Antibody edits against a HEPN domain-containing protein

The target is a HEPN domain-containing protein from Nostocales, or possibly one domain of it.

Target sequence: MEDYQAAFMERHTDTETLNPIRKIGAMHFGGVTIECLLKAIICNTLPGVTSQNLRTHSYAELLKQHNKLKSKIDNFSEVRKWLDQVENPMGQHFIDMRYSGIEPDELNYKRWLHAYQSIKSWLLRQATQL

The binder is an antibody Fv, with heavy (HC) and light (LC) chains numbered sequentially.

Starting design: VH: QVQLQQSGPELVRPGVSVKISCKGSGYTKTNEAFHWVKQSHAESLEWIGVINPYNDQINYNQKFKDKATMTVDISSSTAYLELARLTSEDSAIYYCAREHGFFGIAVYWGQGTLVTVSS VL: DIVMTQTPKFLLVSAGDKVTITCKASQSLGFALTWYQQKPGQSPKLLIYYSDIKDAGVPDRFTGSGYGTDFTFTISTVQAEDLAVYFCQQAFHTPYTFGGGTKVEIK

Here is the predicted structure of the unmutated complex.
């Protein structure tokens, strides 16, 4: 049985270990981190949702499971932008970053890192209020 | 609105058992767990354990394994803490608390139940 | 069991002073560290979780920081209503142990 809360914490540690030296790896694991955080929030705040319902890497598909959280995100364009940037670093899905050998430039990486840190903090603040 | 209402104070003799209740209201029927915490003094909080009514998982602090028994009546949303063979060292305020959002983080707290063990 | 060492045990400060409380864990928690406030005669109240995330309605003067084993809680400009005992608690694994508490008094 998946433990998404533990996975979120472990994948964040991986991301921070790789940042800023291993940028491609940090972007990949950062996307996995937010996927795990979304799954943890969904499982911990909604009755009857199990890990079997959450087998996807798509943030949009995960948010379909949680109307209240989706509505909060949809109401704030900045949050939507952060989430999109973390899901799609450098214009491709974070899962596909594991096949990439092209390093991001410094400006794009800094934008990604800001989005990653911002969406992580924002989601954590929502969890106790959902 | 989530509320946790605990049973009233207990004044008991050594060697007796006591059972404290913690009734939740406004609580969703989810995977969220109940915690129990002992406060012997203003600067002393000790975690007793956690019980998850969804899957009947129970985790005790080893220190309290032979002292405390946690149960939950899901139909009434009431958690119970039974303390056995009381001694003066068991005199304390006992809190129930509830998680929300994340495991291990107690968001809602009951008002506390004072247990006094007098000789 | 993870041992939480909280310092100092007691602070007597003036209104407007900065208060700093530290917790040291016997092993890494990542960021799984929670801070509670307990005013006289009241239940503990969640202030900060996951090291630096403030719960809803917590005033801006309260902040947390830290990662791994060393964590800090700060009240930037203490007010008379902040008279309380403050506790850290690790949320990394059971038993979820508490620090020894810090009593803050305002002179």
């Amino acid at each position: 049985m998946e433990d998404y809360q533990a996975a979120f914490m472990e994948r964040h540690t991986d991301t921070e270990t790789l940042n800023p030296i291993r940028k491609i790896g940090a972007m990949h694991f950062g996307g996995v981190t937010i996927e795990c955080l979304l799954k943890a929030i969904i499982c911990n705040t909604l009755p009857g949702v199990t890990s079997q319902n959450l087998r996807t890497h798509s943030y949009a598909e995960l948010l379909k499971q949680h109307n209240k959280l989706k509505s909060k995100i949809d109401n704030f364009s900045e949050v939507r932008k952060w989430l999109d940037q973390v899901e799609n670093p450098m214009g491709q899905h974070f899962i596909d970053m594991r096949y990439s050998g092209i390093e991001p430039d410094e400006l794009n990486y800094k934008r990604w890192l800001h989005a990653y840190q911002s969406i992580k903090s924002w989601l954590l603040r929502q969890a106790t209020q959902l | 609105q989530v509320q946790l209402q605990q049973s009233g104070p207990e004044l008991v003799r050594p060697g007796v058992s006591v059972k404290i209740s913690c009734k939740g209201s406004g609580y969703t029927k989810t995977n969220e767990a109940f915690h129990w915490v002992k406060q012997s003094h203003a600067e002393s909080l000790e975690w007793i354990g956690v019980i998850n009514p969804y899957n009947d998982q129970i985790n005790y602090n080893q220190k309290f394994k032979d002292k405390a028994t946690m149960t939950v009546d899901i139909s009434s949303s009431t958690a119970y803490l039974e303390l056995a063979r009381l001694t003066s060292e068991d005199s304390a305020i006992y809190y129930c608390a509830r998680e929300h959002g994340f495991f291990g983080i107690a968001v809602y707290w009951g008002q506390g139940t004072l247990v006094t063990v007098s000789s | 069991d993870i041992v939480m060492t909280q310092t100092p045990k007691f602070l007597l400060v003036s209104a407007g002073d900065k208060v700093t409380i530290t917790c040291k864990a016997s092993q890494s928690l990542g960021f799984a560290l929670t801070w509670y406030q307990q005013k006289p005669g009241q239940s503990p109240k969640l202030l900060i979780y996951y090291s630096d995330i403030k719960d809803a309605g917590v005033p801006d003067r309260f902040t947390g920081s830290g990662y791994g084993t060393d964590f800090t809680f700060t009240i930037s400009t203490v007010q008379a209503e902040d008279l309380a005992v403050y506790f850290c608690q690790q949320a990394f694994h059971t038993p979820y142990t508490f620090g020894g508490g810090t009593k803050v008094e305002i002179k």

The site is mostly helical, drawing on target stretches Q5–T13, L37–G48 and K120–L130. Every structure and binding effect described here is computed, not measured. Each candidate is compared with the template, the best design so far. Binder residues carry HC or LC, and unmarked residues are the target's.

1. What happens with HC F103→L plus LC Y50→T? HC F103, in CDR-H3, contacts Q5 and N44, with a backbone hydrogen bond to Q5. LC Y50, in CDR-L2, hydrogen-bonds to Q5 and lies against F8 and L124. The pair underperforms in silico, with no reliable placement on the target. Losing either ring could be responsible.

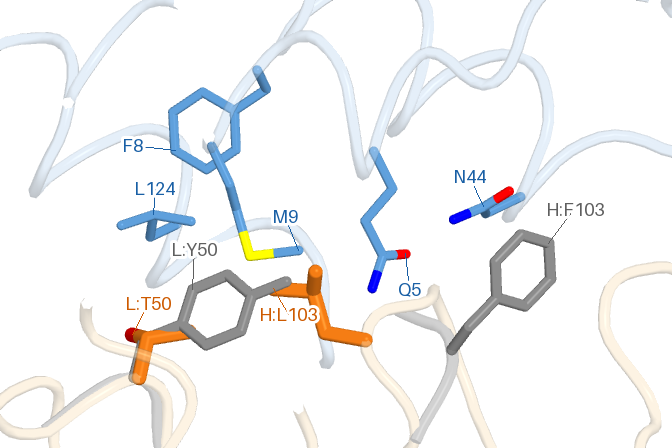
HC F103→L and LC Y50→T, overlaid on the template's pose near Q5, F8, M9, N44 and L124, with old side chains gray, new ones orange and target residues blue. Here and below, any dashes link polar atoms that lie close in one sampled model; the description keeps to bonds found in a majority of the models.

2. How does HC G101→K fare? This CDR-H3 glycine hydrogen-bonds to N44 through its backbone. The modelled interaction gets weaker, and the binding pose is uncertain. Lysine may crowd this close approach or restrict the loop's shape.

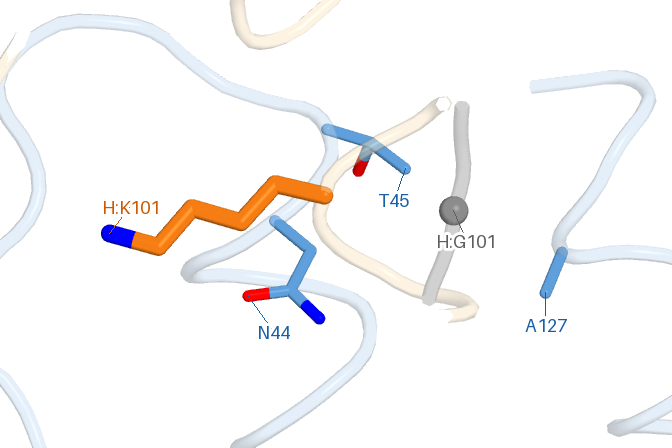
HC G101→K, overlaid on the template's pose near N44, T45 and A127.

3. What about HC F102→N with HC F103→Y? In CDR-H3, HC F102 nestles among Q5, L37, I41, L124 and A127, while its neighbor meets Q5 and N44. The combination is computed to be unfavorable and yields no dependable pose. Asparagine seems ill-suited to that largely hydrophobic pocket, but the edits' effects cannot be separated.

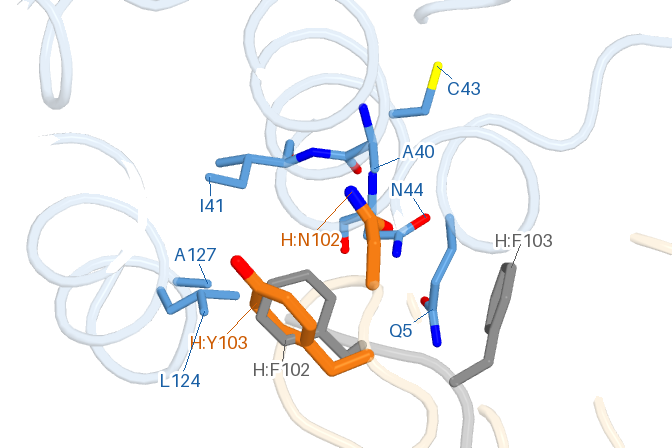
HC F102→N and HC F103→Y, overlaid on the template's pose near Q5, I41, N44, L124 and A127.

4. What does HC F102→Y do? It adds a hydroxyl to the ring that meets L37, I41, L124 and A127. The candidate underperforms in silico and cannot be placed with confidence. Burying a polar group among nonpolar side chains is probably costly.

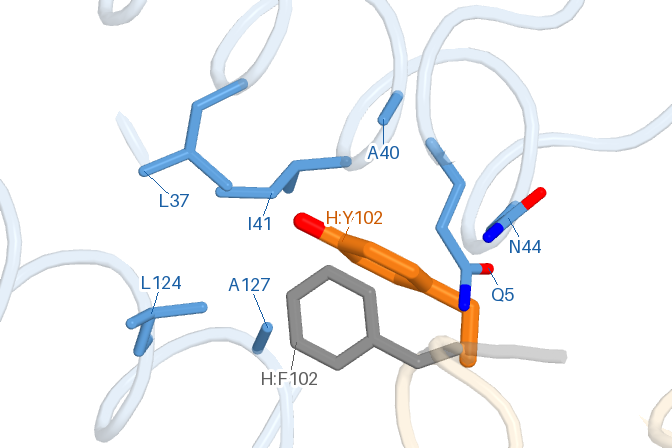
HC F102→Y, with Q5, L37, I41, L124 and A127.

5. How does HC H100→G compare? The CDR-H3 histidine rests against T128. With glycine, the modelled interaction gets weaker and the pose is in doubt. Removing the side chain presumably sacrifices that contact and may loosen the loop.

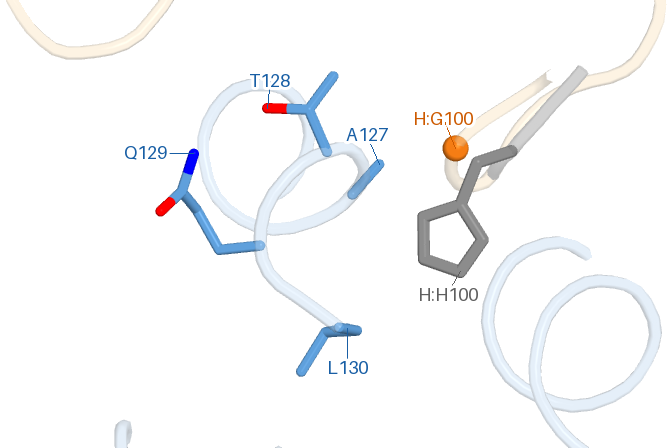
HC H100→G, with A127, T128, Q129 and L130.

6. What comes of LC Y50→S? The tyrosine bonds to Q5 and covers F8 and L124. Serine is computed to be unfavorable, with no trustworthy pose. It retains a hydroxyl but is probably too short to span these residues.

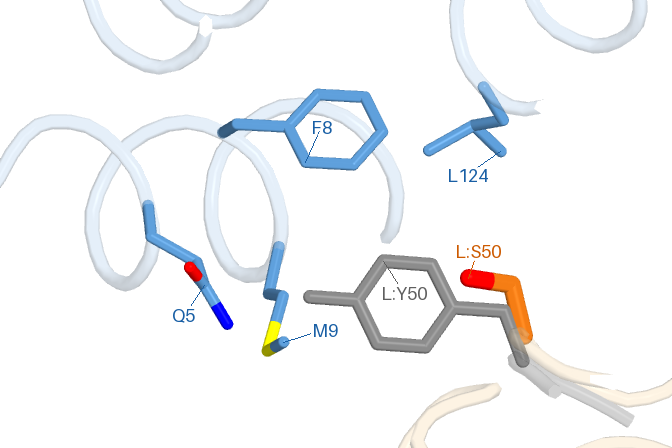
LC Y50→S, with Q5, F8, M9 and L124.

7. And LC Y50→G? This removes the whole side chain facing Q5, F8 and L124. The candidate underperforms in silico, again without a settled pose. Together with serine, it suggests that this spot needs bulk.

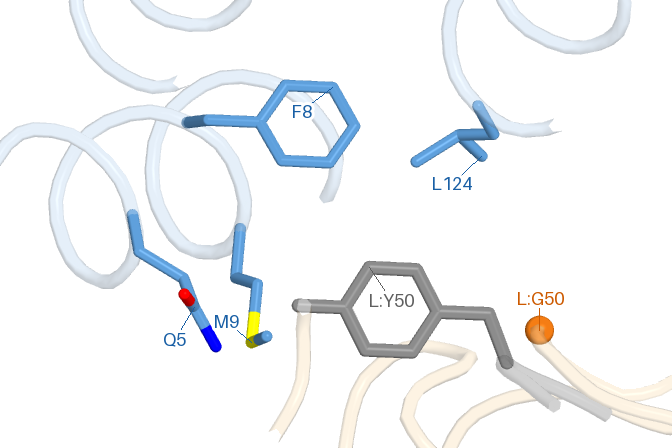
LC Y50→G, with Q5, F8, M9 and L124.

8. What follows from LC Y49→H? This framework tyrosine hydrogen-bonds to the L124 backbone and leans on L124 and T128. The modelled interaction gets stronger, and the candidate becomes the template. Histidine keeps the bond and the T128 contact but gives up the packing against L124. A smaller ring may fit more comfortably, though the contacts alone do not explain the gain.

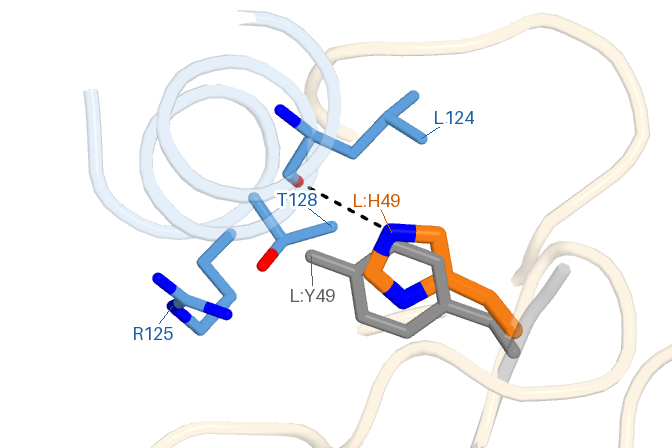
LC Y49→H, with L124, R125 and T128.

9. Does HC K29→R change anything? The CDR-H1 lysine lies against P47. The modelled interaction stays about the same, so the template stands. Arginine only grazes T45, L46 and P47. HC N31 picks up P47, and LC F92 replaces LC F31 against M9, shifts that may roughly cancel.

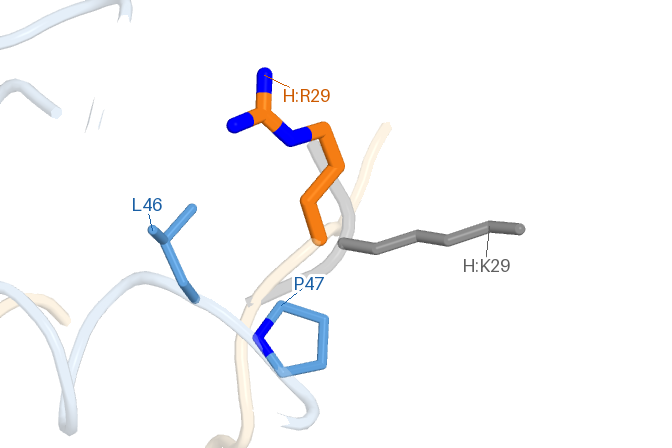
HC K29→R, with L46 and P47.

10. How do HC K29→V and LC Y50→L fare together? The lysine touches P47, and the tyrosine meets Q5, F8 and L124. The pair is computed to be strongly unfavorable, and no credible pose emerges. Leucine may be a poor substitute for a flat ring, but valine could also be responsible.

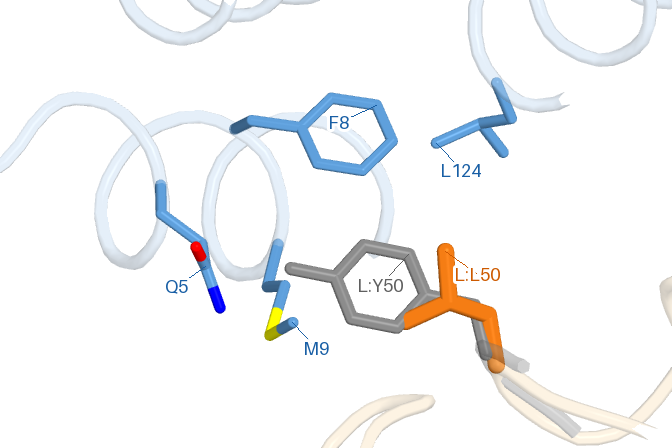
LC Y50→L, with Q5, F8, M9 and L124.

11. What does LC Y50→F bring? It removes the hydroxyl from the residue that bonds to Q5 and contacts F8 and L124. The modelled interaction gets much stronger, making this the template. Phenylalanine sits against Q5, F8, M9 and L124, and LC A32 also reaches M9. HC E99 and the HC F102 backbone gain hydrogen bonds to N44. The ring is probably what matters, and it may seat better on this hydrophobic patch without the hydroxyl.

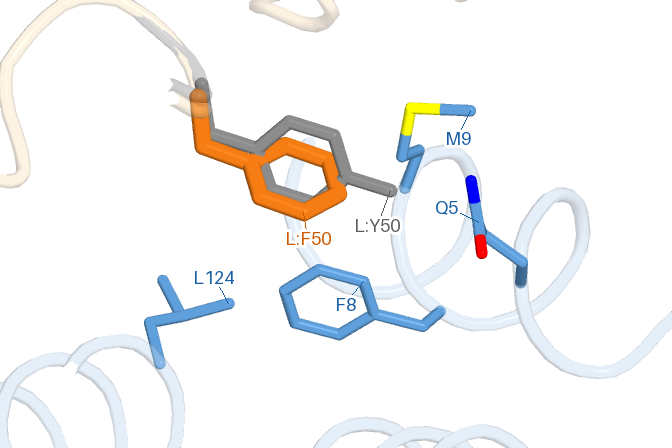
LC Y50→F, with Q5, F8, M9 and L124.

12. What is the effect of HC Y108→Q? This CDR-H3 tyrosine only brushes T128. The candidate underperforms in silico by a wide margin. Glutamine makes no lasting target contact, and hydrogen bonds disappear elsewhere: from HC E99 and HC F102 to N44, and from LC H49 to L124. The tyrosine likely braces the binder's own structure.

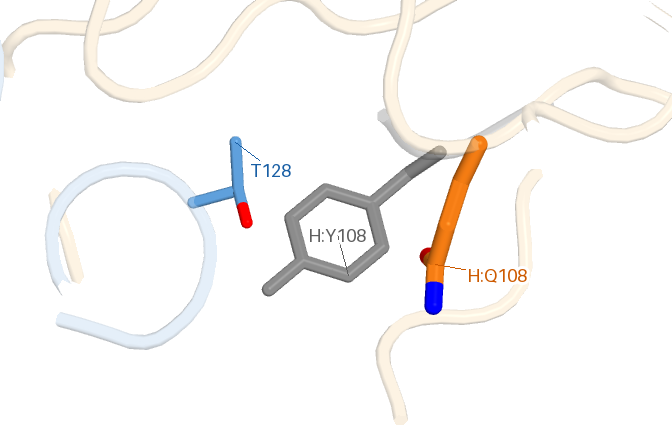
HC Y108→Q, with T128.

13. What about LC G30→Q? This CDR-L1 glycine has no persistent contact with the target. The edit is computed to be favorable and joins the template. Glutamine lies along M9 and hydrogen-bonds to E10, while HC H100 gains contact with T45. A long side chain with a polar tip appears to suit these adjacent nonpolar and acidic residues.

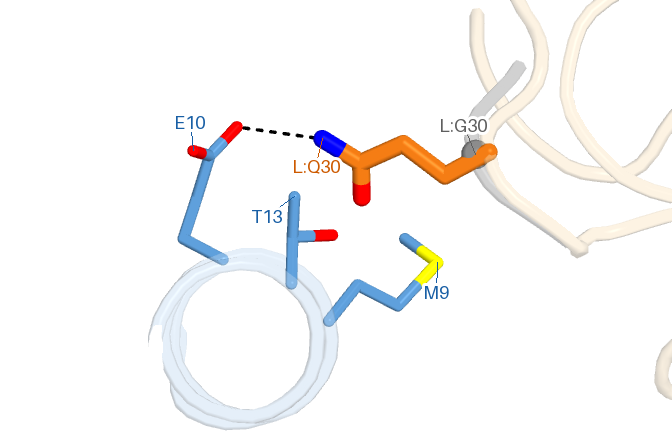
LC G30→Q, with M9, E10 and T13.

14. How does LC Q30→K compare? The glutamine touches M9 and bonds to E10. Lysine performs about equally in silico, so glutamine stays. The M9 contact persists and a salt bridge forms with E10, but HC H100 loses T45. An exposed charge pair may offer little over a neutral hydrogen bond.

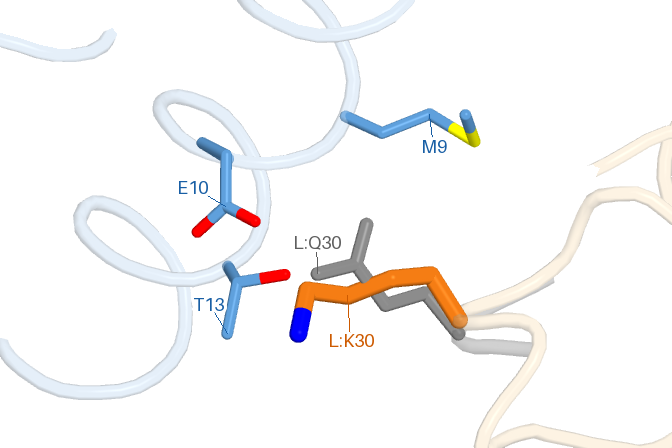
LC Q30→K, with M9, E10 and T13.

15. What happens with LC F31→N? This CDR-L1 ring covers F8, M9 and H12. The modelled interaction gets weaker. Asparagine just skims M9, and HC E99 loses its bond to N44. A short polar side chain probably leaves the patch uncovered.

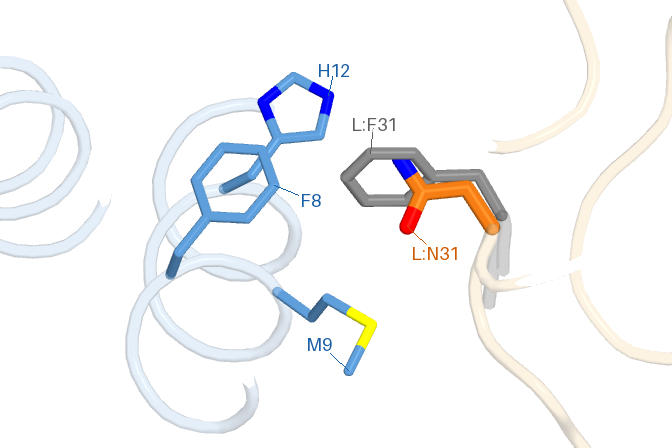
LC F31→N, with F8, M9 and H12.

16. And LC F31→M? The same ring against F8, M9 and H12 is replaced with a flexible chain. The edit is computed to be roughly neutral, and the template is unchanged. Methionine keeps all those contacts, although HC N31 stops packing against N44. Hydrophobic bulk seems to matter more here than aromaticity.

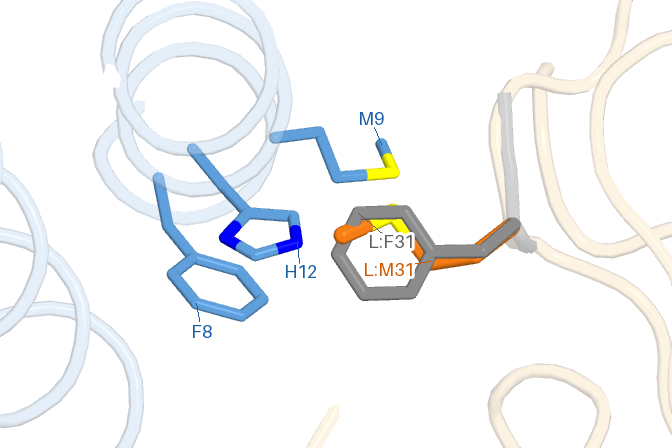
LC F31→M, with F8, M9 and H12.

17. What comes of HC H100→W with HC F102→L? The histidine touches T45, T128 and L130. The phenylalanine contacts Q5, L37, I41, L124 and A127, and its backbone bonds to N44. The pair outperforms the template in silico and is kept. Tryptophan covers T128 and L130, while leucine retains only L124, A127 and the backbone bond. HC T30 gains a hydrogen bond to the T45 backbone, and HC F103 gains contacts with C43 and N44. The loop may settle differently, but neither edit can be credited alone.

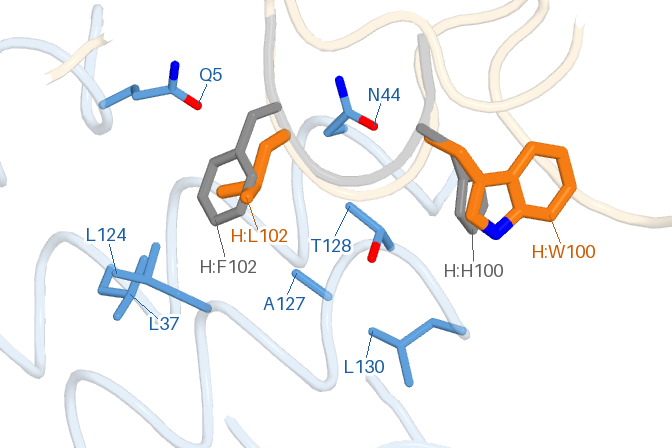
HC H100→W and HC F102→L, with Q5, L37, N44, L124, A127, T128 and L130.

This last candidate is the best overall, carrying HC H100→W, HC F102→L, LC G30→Q, LC Y49→H and LC Y50→F. It far outperforms the starting design in silico, and its interface is predicted with confidence.

Final design: VH: QVQLQQSGPELVRPGVSVKISCKGSGYTKTNEAFHWVKQSHAESLEWIGVINPYNDQINYNQKFKDKATMTVDISSSTAYLELARLTSEDSAIYYCAREWGLFGIAVYWGQGTLVTVSS VL: DIVMTQTPKFLLVSAGDKVTITCKASQSLQFALTWYQQKPGQSPKLLIHFSDIKDAGVPDRFTGSGYGTDFTFTISTVQAEDLAVYFCQQAFHTPYTFGGGTKVEIK

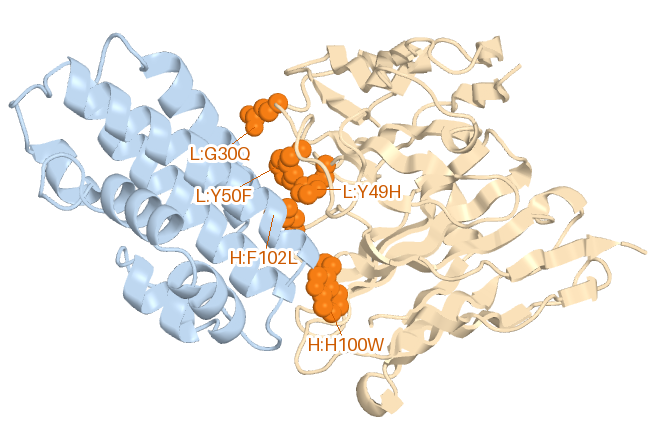
The final complex, with the target pale blue, the binder pale orange and side chains that differ from the start as orange spheres.

So what does this target want? The predictions favor nonpolar cover around F8, M9 and L124: phenylalanine at LC 50, phenylalanine or methionine at LC 31, and a hydrophobic side chain at HC 102. They favor tryptophan at HC 100, against T128 and L130, though it is tested only alongside leucine at HC 102.

Among polar contacts, they favor histidine at LC 49 for the L124 backbone and glutamine or lysine at LC 30 for E10. N44 is a hydrogen-bonding hub for HC N31, HC E99 and the backbone at HC 101 and 102. The best model also keeps HC F103 against Q5, LC D55 bonded to T128 and LC Y67 bonded to T13.

The predictions argue against small side chains at LC 50, glycine at HC 100, lysine in place of HC G101, and polar replacements at HC 102 or LC 31. They also favor keeping HC Y108, despite how little of the target it touches.